User: How can a nanobody grip a helical surface where exposed hydrophobic side chains lie right beside a cluster of glutamates? The target is an acyl carrier protein from Micromonospora.

Target sequence: MTAATPPVVRPLENVVPTDVQLTETIRSAWLDVLELADCADTDNFFDLGGNSLSAVLLVAQLEERLQVEVPLDAIFFEGTLAAVTAACTSELQNR

Starting nanobody: QVQLVESGGGLVQAGGSLRLSCAASGRISDIHTYGWFRQAPGKERDIVAAIWKRGDRIYYADSVKGRFTISRDNAKNTVYLQMNSLKPEDTAVYYCNAIAVRGKDYSFFVSWGQGTQVTVSS

Expert: It has to cover the hydrophobic patch while leaving the acids with water or polar partners. All structures and outcomes here, including any effect on binding, are computed rather than measured. Numbering runs sequentially along each chain, without an antibody scheme.

The target's patch includes L53, V56, L57, V59, L72 and F76, and its acids are E63, E64 and E69. The binder's framework covers target S52 and L53, CDR1 and CDR3 lie along the helix running from V56 to R65, and CDR2 reaches toward the loop after it. Each step is compared with the reference, the best design so far.

User: What happens with K53H and R54K in the binder's CDR2?

Expert: The pair ranks about level with the start, which remains the reference. Binder K53 had a salt bridge to target E64, and R54 lay against target Q67, V68 and E69. Neither new residue holds a steady contact, so those interactions appear dispensable in this setting.

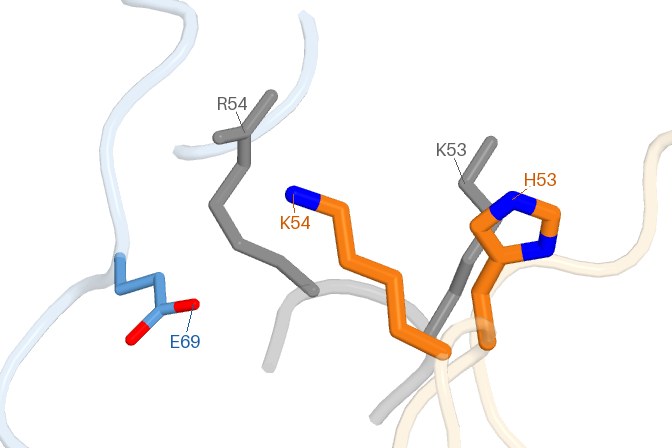
K53H and R54K near target E69, with the old binder laid onto the new pose; in close-ups, old side chains are gray, new ones orange and target residues blue. Dashes in these pictures mark polar contacts in a single prediction; only those that persist from model to model count as bonds in the text.

User: And G55H, in the same loop?

Expert: It is predicted to be tolerated, with no gain, and is not kept. The glycine had no lasting contact, whereas histidine rests against target E69. Meanwhile binder K53 loses its salt bridge to target E64, so the two changes may offset each other.

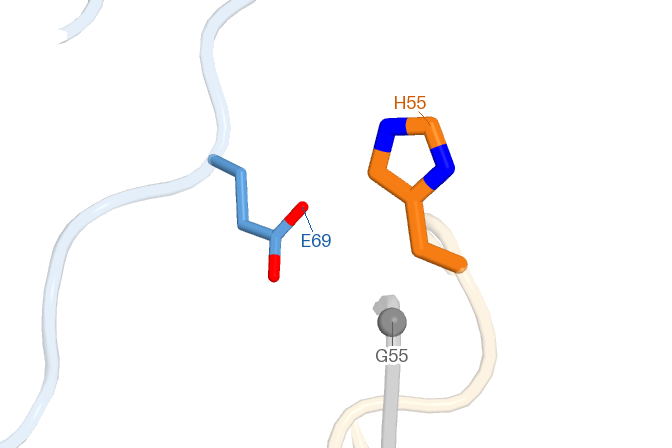
G55H beside target E69.

User: What does V101I do in CDR3?

Expert: It outperforms the start in silico and becomes the reference. Valine touched target A60 and E64, and isoleucine, one carbon larger, also reaches Q61. Binder A50 now meets target V56, and W52 gains contact with target F76 and a hydrogen bond to the V56 backbone, although binder V110 leaves target L57. A slightly different seating on the helix may contribute to the gain.

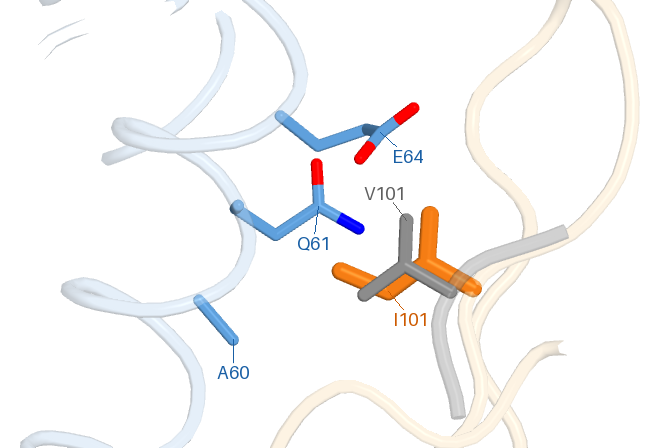
V101I with target A60, Q61 and E64.

User: Suppose H32Y in CDR1 is combined with I101Q.

Expert: That combination is predicted to impair binding, so I101 stays. Tyrosine keeps the histidine's hydrogen bond to target E64 and touches A60. Glutamine retains only E64 of the isoleucine's partners, and binder A50 and W52 lose contacts around target V56 and A60. A polar amide may suit the small, nonpolar A60 poorly, but either replacement could be responsible.

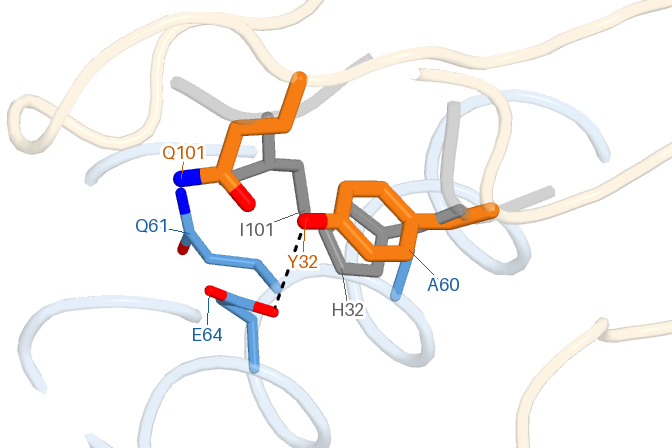
H32Y and I101Q with target A60, Q61 and E64.

User: How about I101M alone?

Expert: It ranks worse and is dropped. Methionine touches the same target residues, A60, Q61 and E64, and the only loss is binder A50's contact with target V56. Its greater flexibility could be a cost, but the contacts say little about why.

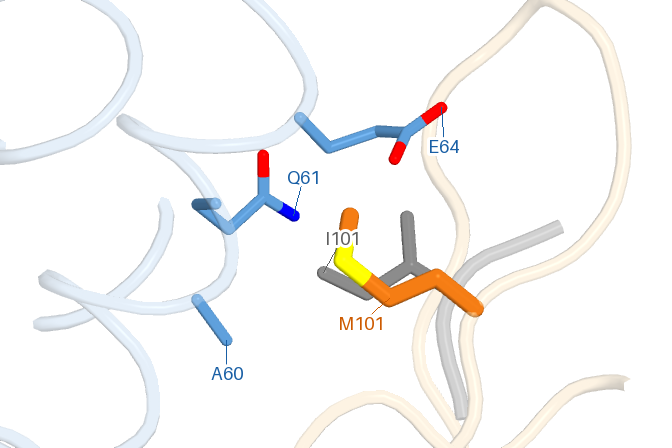
I101M with target A60, Q61 and E64.

User: What comes of W52F with K53L?

Expert: Together they are computed to be favorable, and both enter the reference. Phenylalanine keeps target V56, V59 and L72, giving up the tryptophan's contacts with A60 and F76 and its hydrogen bond to the V56 backbone. Binder position 53 has no steady contact before or after. Elsewhere, binder H32 gains a hydrogen bond to target E63, and R57 a salt bridge to target E69. The smaller ring may let neighboring polar groups settle better, though its share cannot be separated from the leucine's.

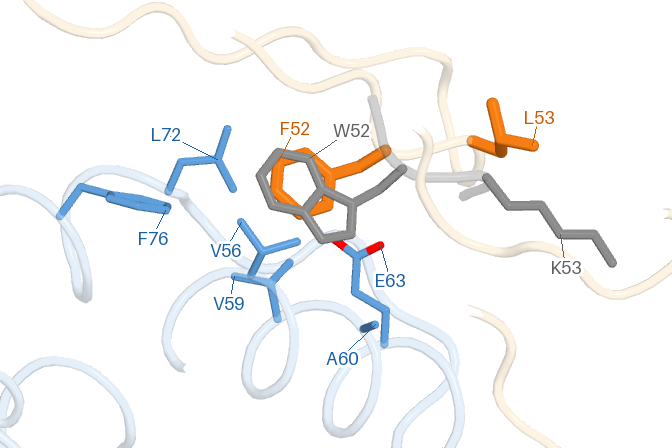
W52F and K53L with target V56, V59, A60, E63, L72 and F76.

User: How does R54Q fare alongside F108L in CDR3?

Expert: The ranking hardly moves, and the reference stands. Binder R54 spanned target E63, Q67, V68 and E69, with a hydrogen bond to Q67. Glutamine touches E63 and bonds to the V68 backbone instead. Leucine covers target L57 and Q61 as phenylalanine did, suggesting that an aromatic ring is optional there.

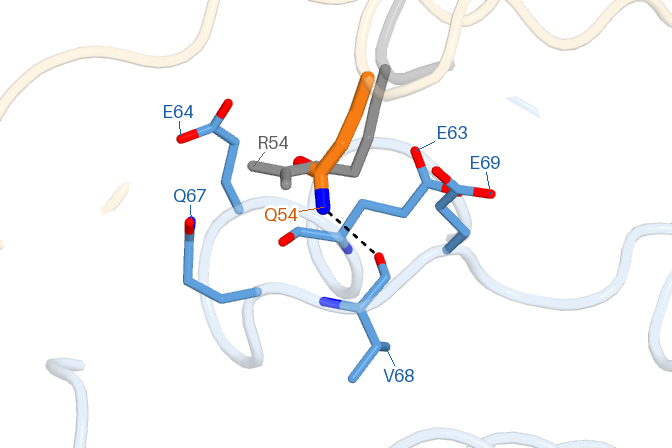
R54Q with target E63, E64, Q67, V68 and E69.

User: And H32K with F108M?

Expert: This step is predicted to improve binding, and both replacements are carried forward. Histidine touched target A60, E63 and E64, hydrogen bonding to E63. Lysine concentrates on E64 and forms a salt bridge, and binder R54 gains one to the same glutamate. Methionine keeps target L57 and Q61 and extends to V33. Charge pairing and added hydrophobic reach are both plausible causes, and neither is isolated.

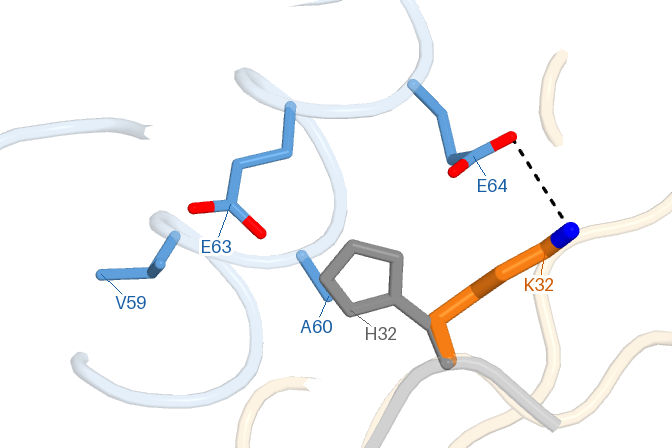
H32K with target V59, A60, E63 and E64.

User: What if I99G removes a CDR3 side chain altogether?

Expert: The removal is predicted to be tolerated, but without a gain it is not adopted. Isoleucine sat against target V56 and L57, while glycine only grazes L57. Other binder residues also cover these two, which may explain why the loss matters so little.

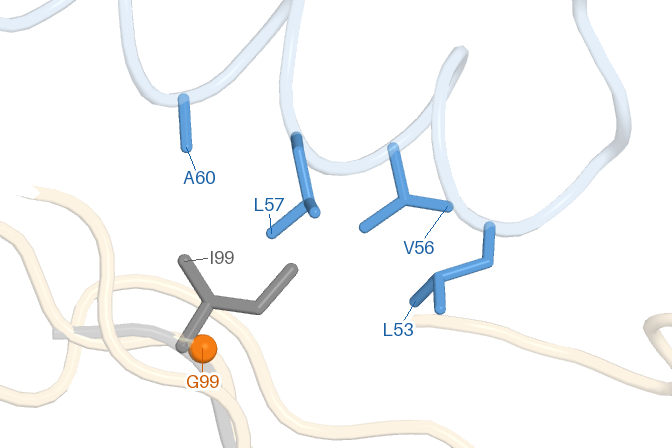
I99G with target L53, V56, L57 and A60.

User: What about R54T together with I101Y?

Expert: The pair underperforms in silico by a wide margin and is discarded. Binder R54 had a salt bridge to target E64 and hydrogen bonds to Q67 and the E63 backbone, whereas the short threonine only brushes E63, V68 and E69. Tyrosine keeps E64 but loses A60 and Q61, and binder M108 leaves target V33. Earlier designs tolerated losing R54, so the bulky ring is a suspect, but the arginine has since gained interactions and could matter more now.

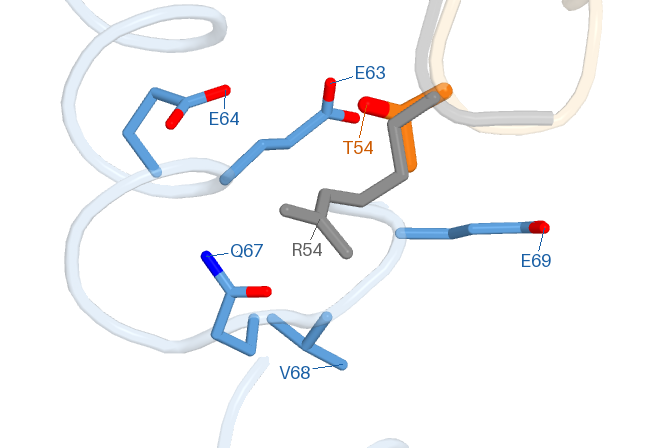
R54T with target E63, E64, Q67, V68 and E69.

User: Does I99L change anything?

Expert: It ranks much the same, so isoleucine stays. Leucine holds target L57 and lets go of V56. As with glycine, exact shape seems to count for little at this binder position.

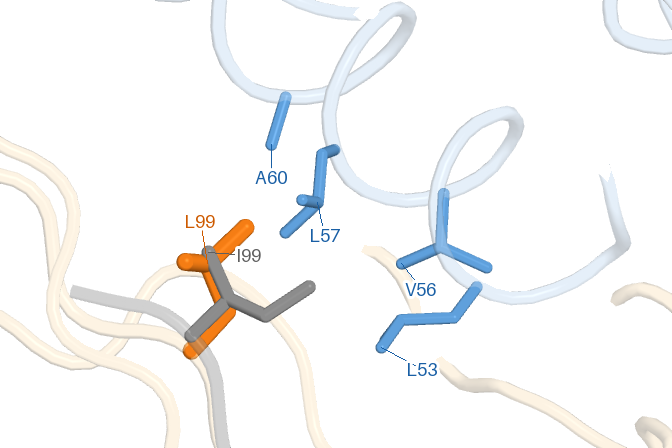
I99L with target L53, V56, L57 and A60.

User: What is the effect of F52I and R57I in CDR2?

Expert: They are computed to be unfavorable, and neither is kept. Isoleucine at binder position 52 retains target L72 but misses V56 and V59. Binder R57 had salt bridges to target E63 and E69 and a hydrogen bond to the V70 backbone, while its replacement merely touches E69. Binder R54 also loses its bridge to target E64 and approaches the like-charged target R95. Both hydrophobic coverage and charge pairing shrink, so either could account for the drop.

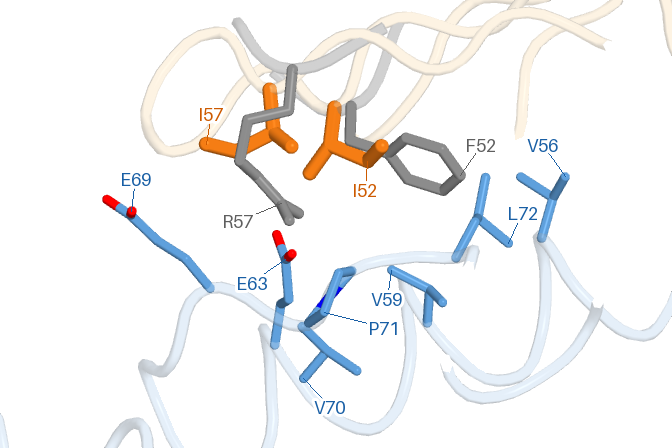
F52I and R57I with target V56, V59, E63, E69, V70, P71 and L72.

User: And F52Y by itself?

Expert: It ranks worse, leaving phenylalanine in place. Tyrosine keeps target V56, V59 and L72, and adds A60 and a hydrogen bond to the V56 backbone. Tryptophan made that bond too, and it evidently guarantees no advantage. Burying a polar group on this hydrophobic surface may cost more in lost hydration than the bond repays.

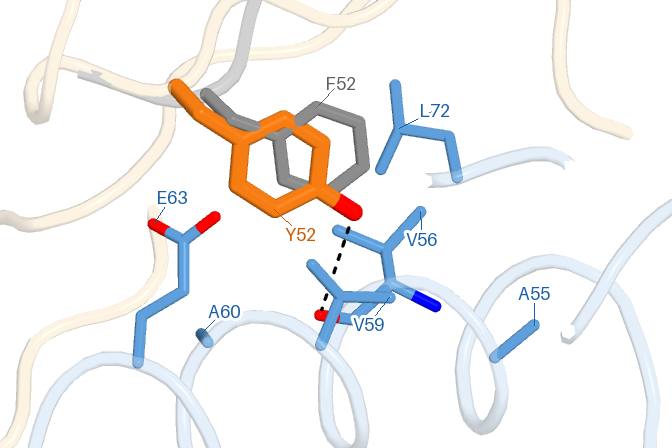
F52Y with target A55, V56, V59, A60, E63 and L72.

User: How does I99K do?

Expert: It is predicted to be severely damaging and is rejected. The complex no longer has a reliable modelled arrangement, so the lysine's contacts cannot be read. Isoleucine faced target V56 and L57. Since glycine and leucine are tolerated, the likely problem is a charge placed against nonpolar side chains.

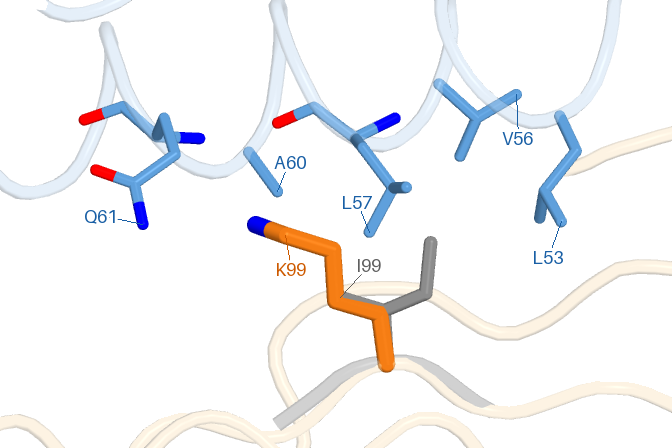
I99K laid onto the reference pose, with target L53, V56, L57, A60 and Q61.

User: What about Y106F and V110P in CDR3?

Expert: The pair is computed to be neutral, and the reference is unchanged. Phenylalanine preserves the tyrosine's backbone hydrogen bond to target Q61 and its contacts with E64 and R65, and also leans on Q61. Proline gives up the valine's contact with target L57, with no evident net cost.

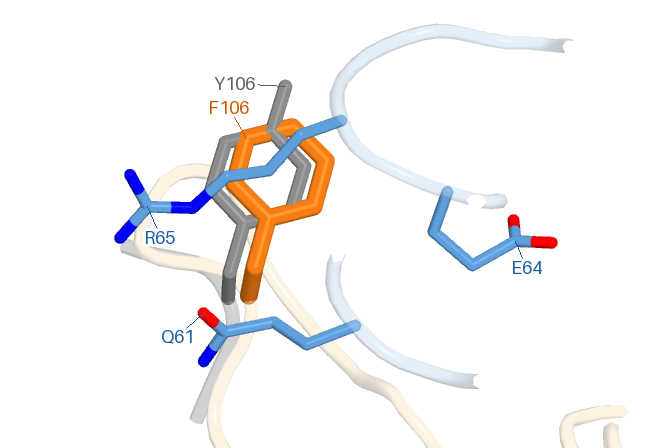
Y106F with target Q61, E64 and R65, in the design that also carries V110P.

User: And Y106F without the proline?

Expert: Again the ranking is about even, so tyrosine remains. The contacts with target Q61, E64 and R65 persist. The hydrogen bond comes from the binder's main chain, which fits with the hydroxyl being dispensable.

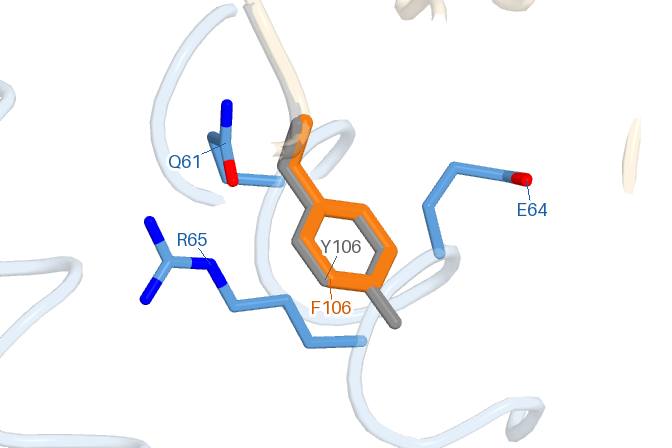
Y106F alone with target Q61, E64 and R65.

User: What does I101L do?

Expert: It is predicted to be tolerated, with no advantage, and is not retained. Leucine withdraws from target A60 and Q61 and only skims E64. Binder M108 leaves target V33 and picks up A60 and E64, possibly compensating. Methionine at 101 kept all of isoleucine's partners yet ranked worse, so contacts alone do not explain this position.

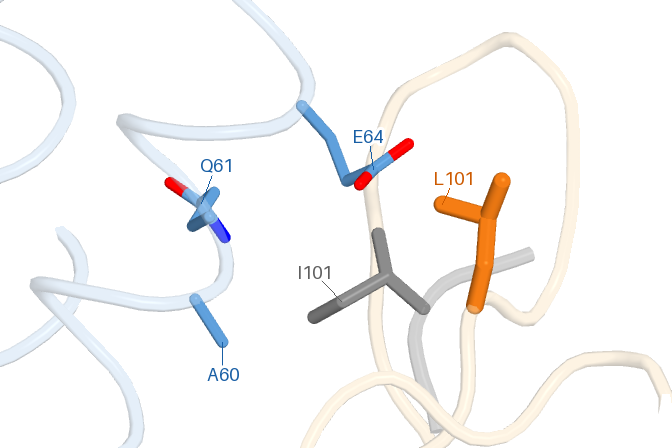
I101L with target A60, Q61 and E64.

User: Which design comes out best, and what does this target want?

Expert: The best carries H32K, W52F, K53L, V101I and F108M. It ranks far better than the start, and its interface is predicted with confidence.

Final nanobody: QVQLVESGGGLVQAGGSLRLSCAASGRISDIKTYGWFRQAPGKERDIVAAIFLRGDRIYYADSVKGRFTISRDNAKNTVYLQMNSLKPEDTAVYYCNAIAIRGKDYSMFVSWGQGTQVTVSS

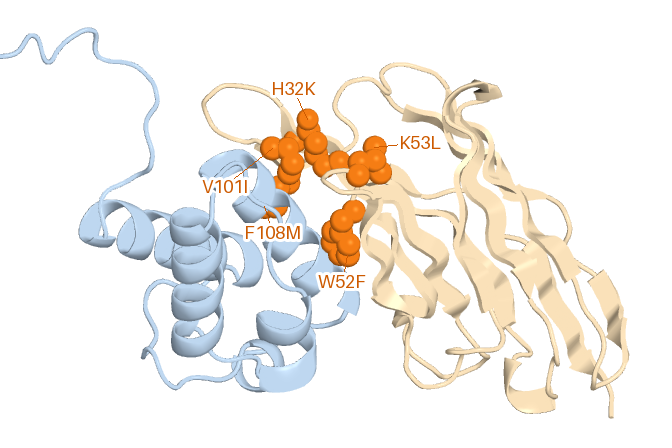
The whole final complex, with the target pale blue, the binder pale orange and side chains that differ from the start as orange spheres.

The predictions favor nonpolar cover for the hydrophobic patch. That means phenylalanine at binder position 52 against target V56, V59 and L72, a branched aliphatic residue such as isoleucine at 101 near target A60, and a hydrophobic side chain at 108 over target L57. Binder position 99 accepts isoleucine, leucine or glycine, and 106 accepts tyrosine or phenylalanine. The framework contacts with target S52 and L53 persist, but their importance is untested.

At the acidic edge, the favored design sets binder K32 and R54 against target E64, and binder R57 against E63 and E69, although no step isolates the value of these charges.

The predictions argue most clearly against lysine at binder position 99, and also against tyrosine at 52 and methionine at 101. Glutamine or tyrosine at 101, tyrosine at 32, threonine at 54 and isoleucine at 52 or 57 are suspect only as members of unfavorable pairs. Positive charge appears to belong beside the glutamates and away from the hydrophobic patch.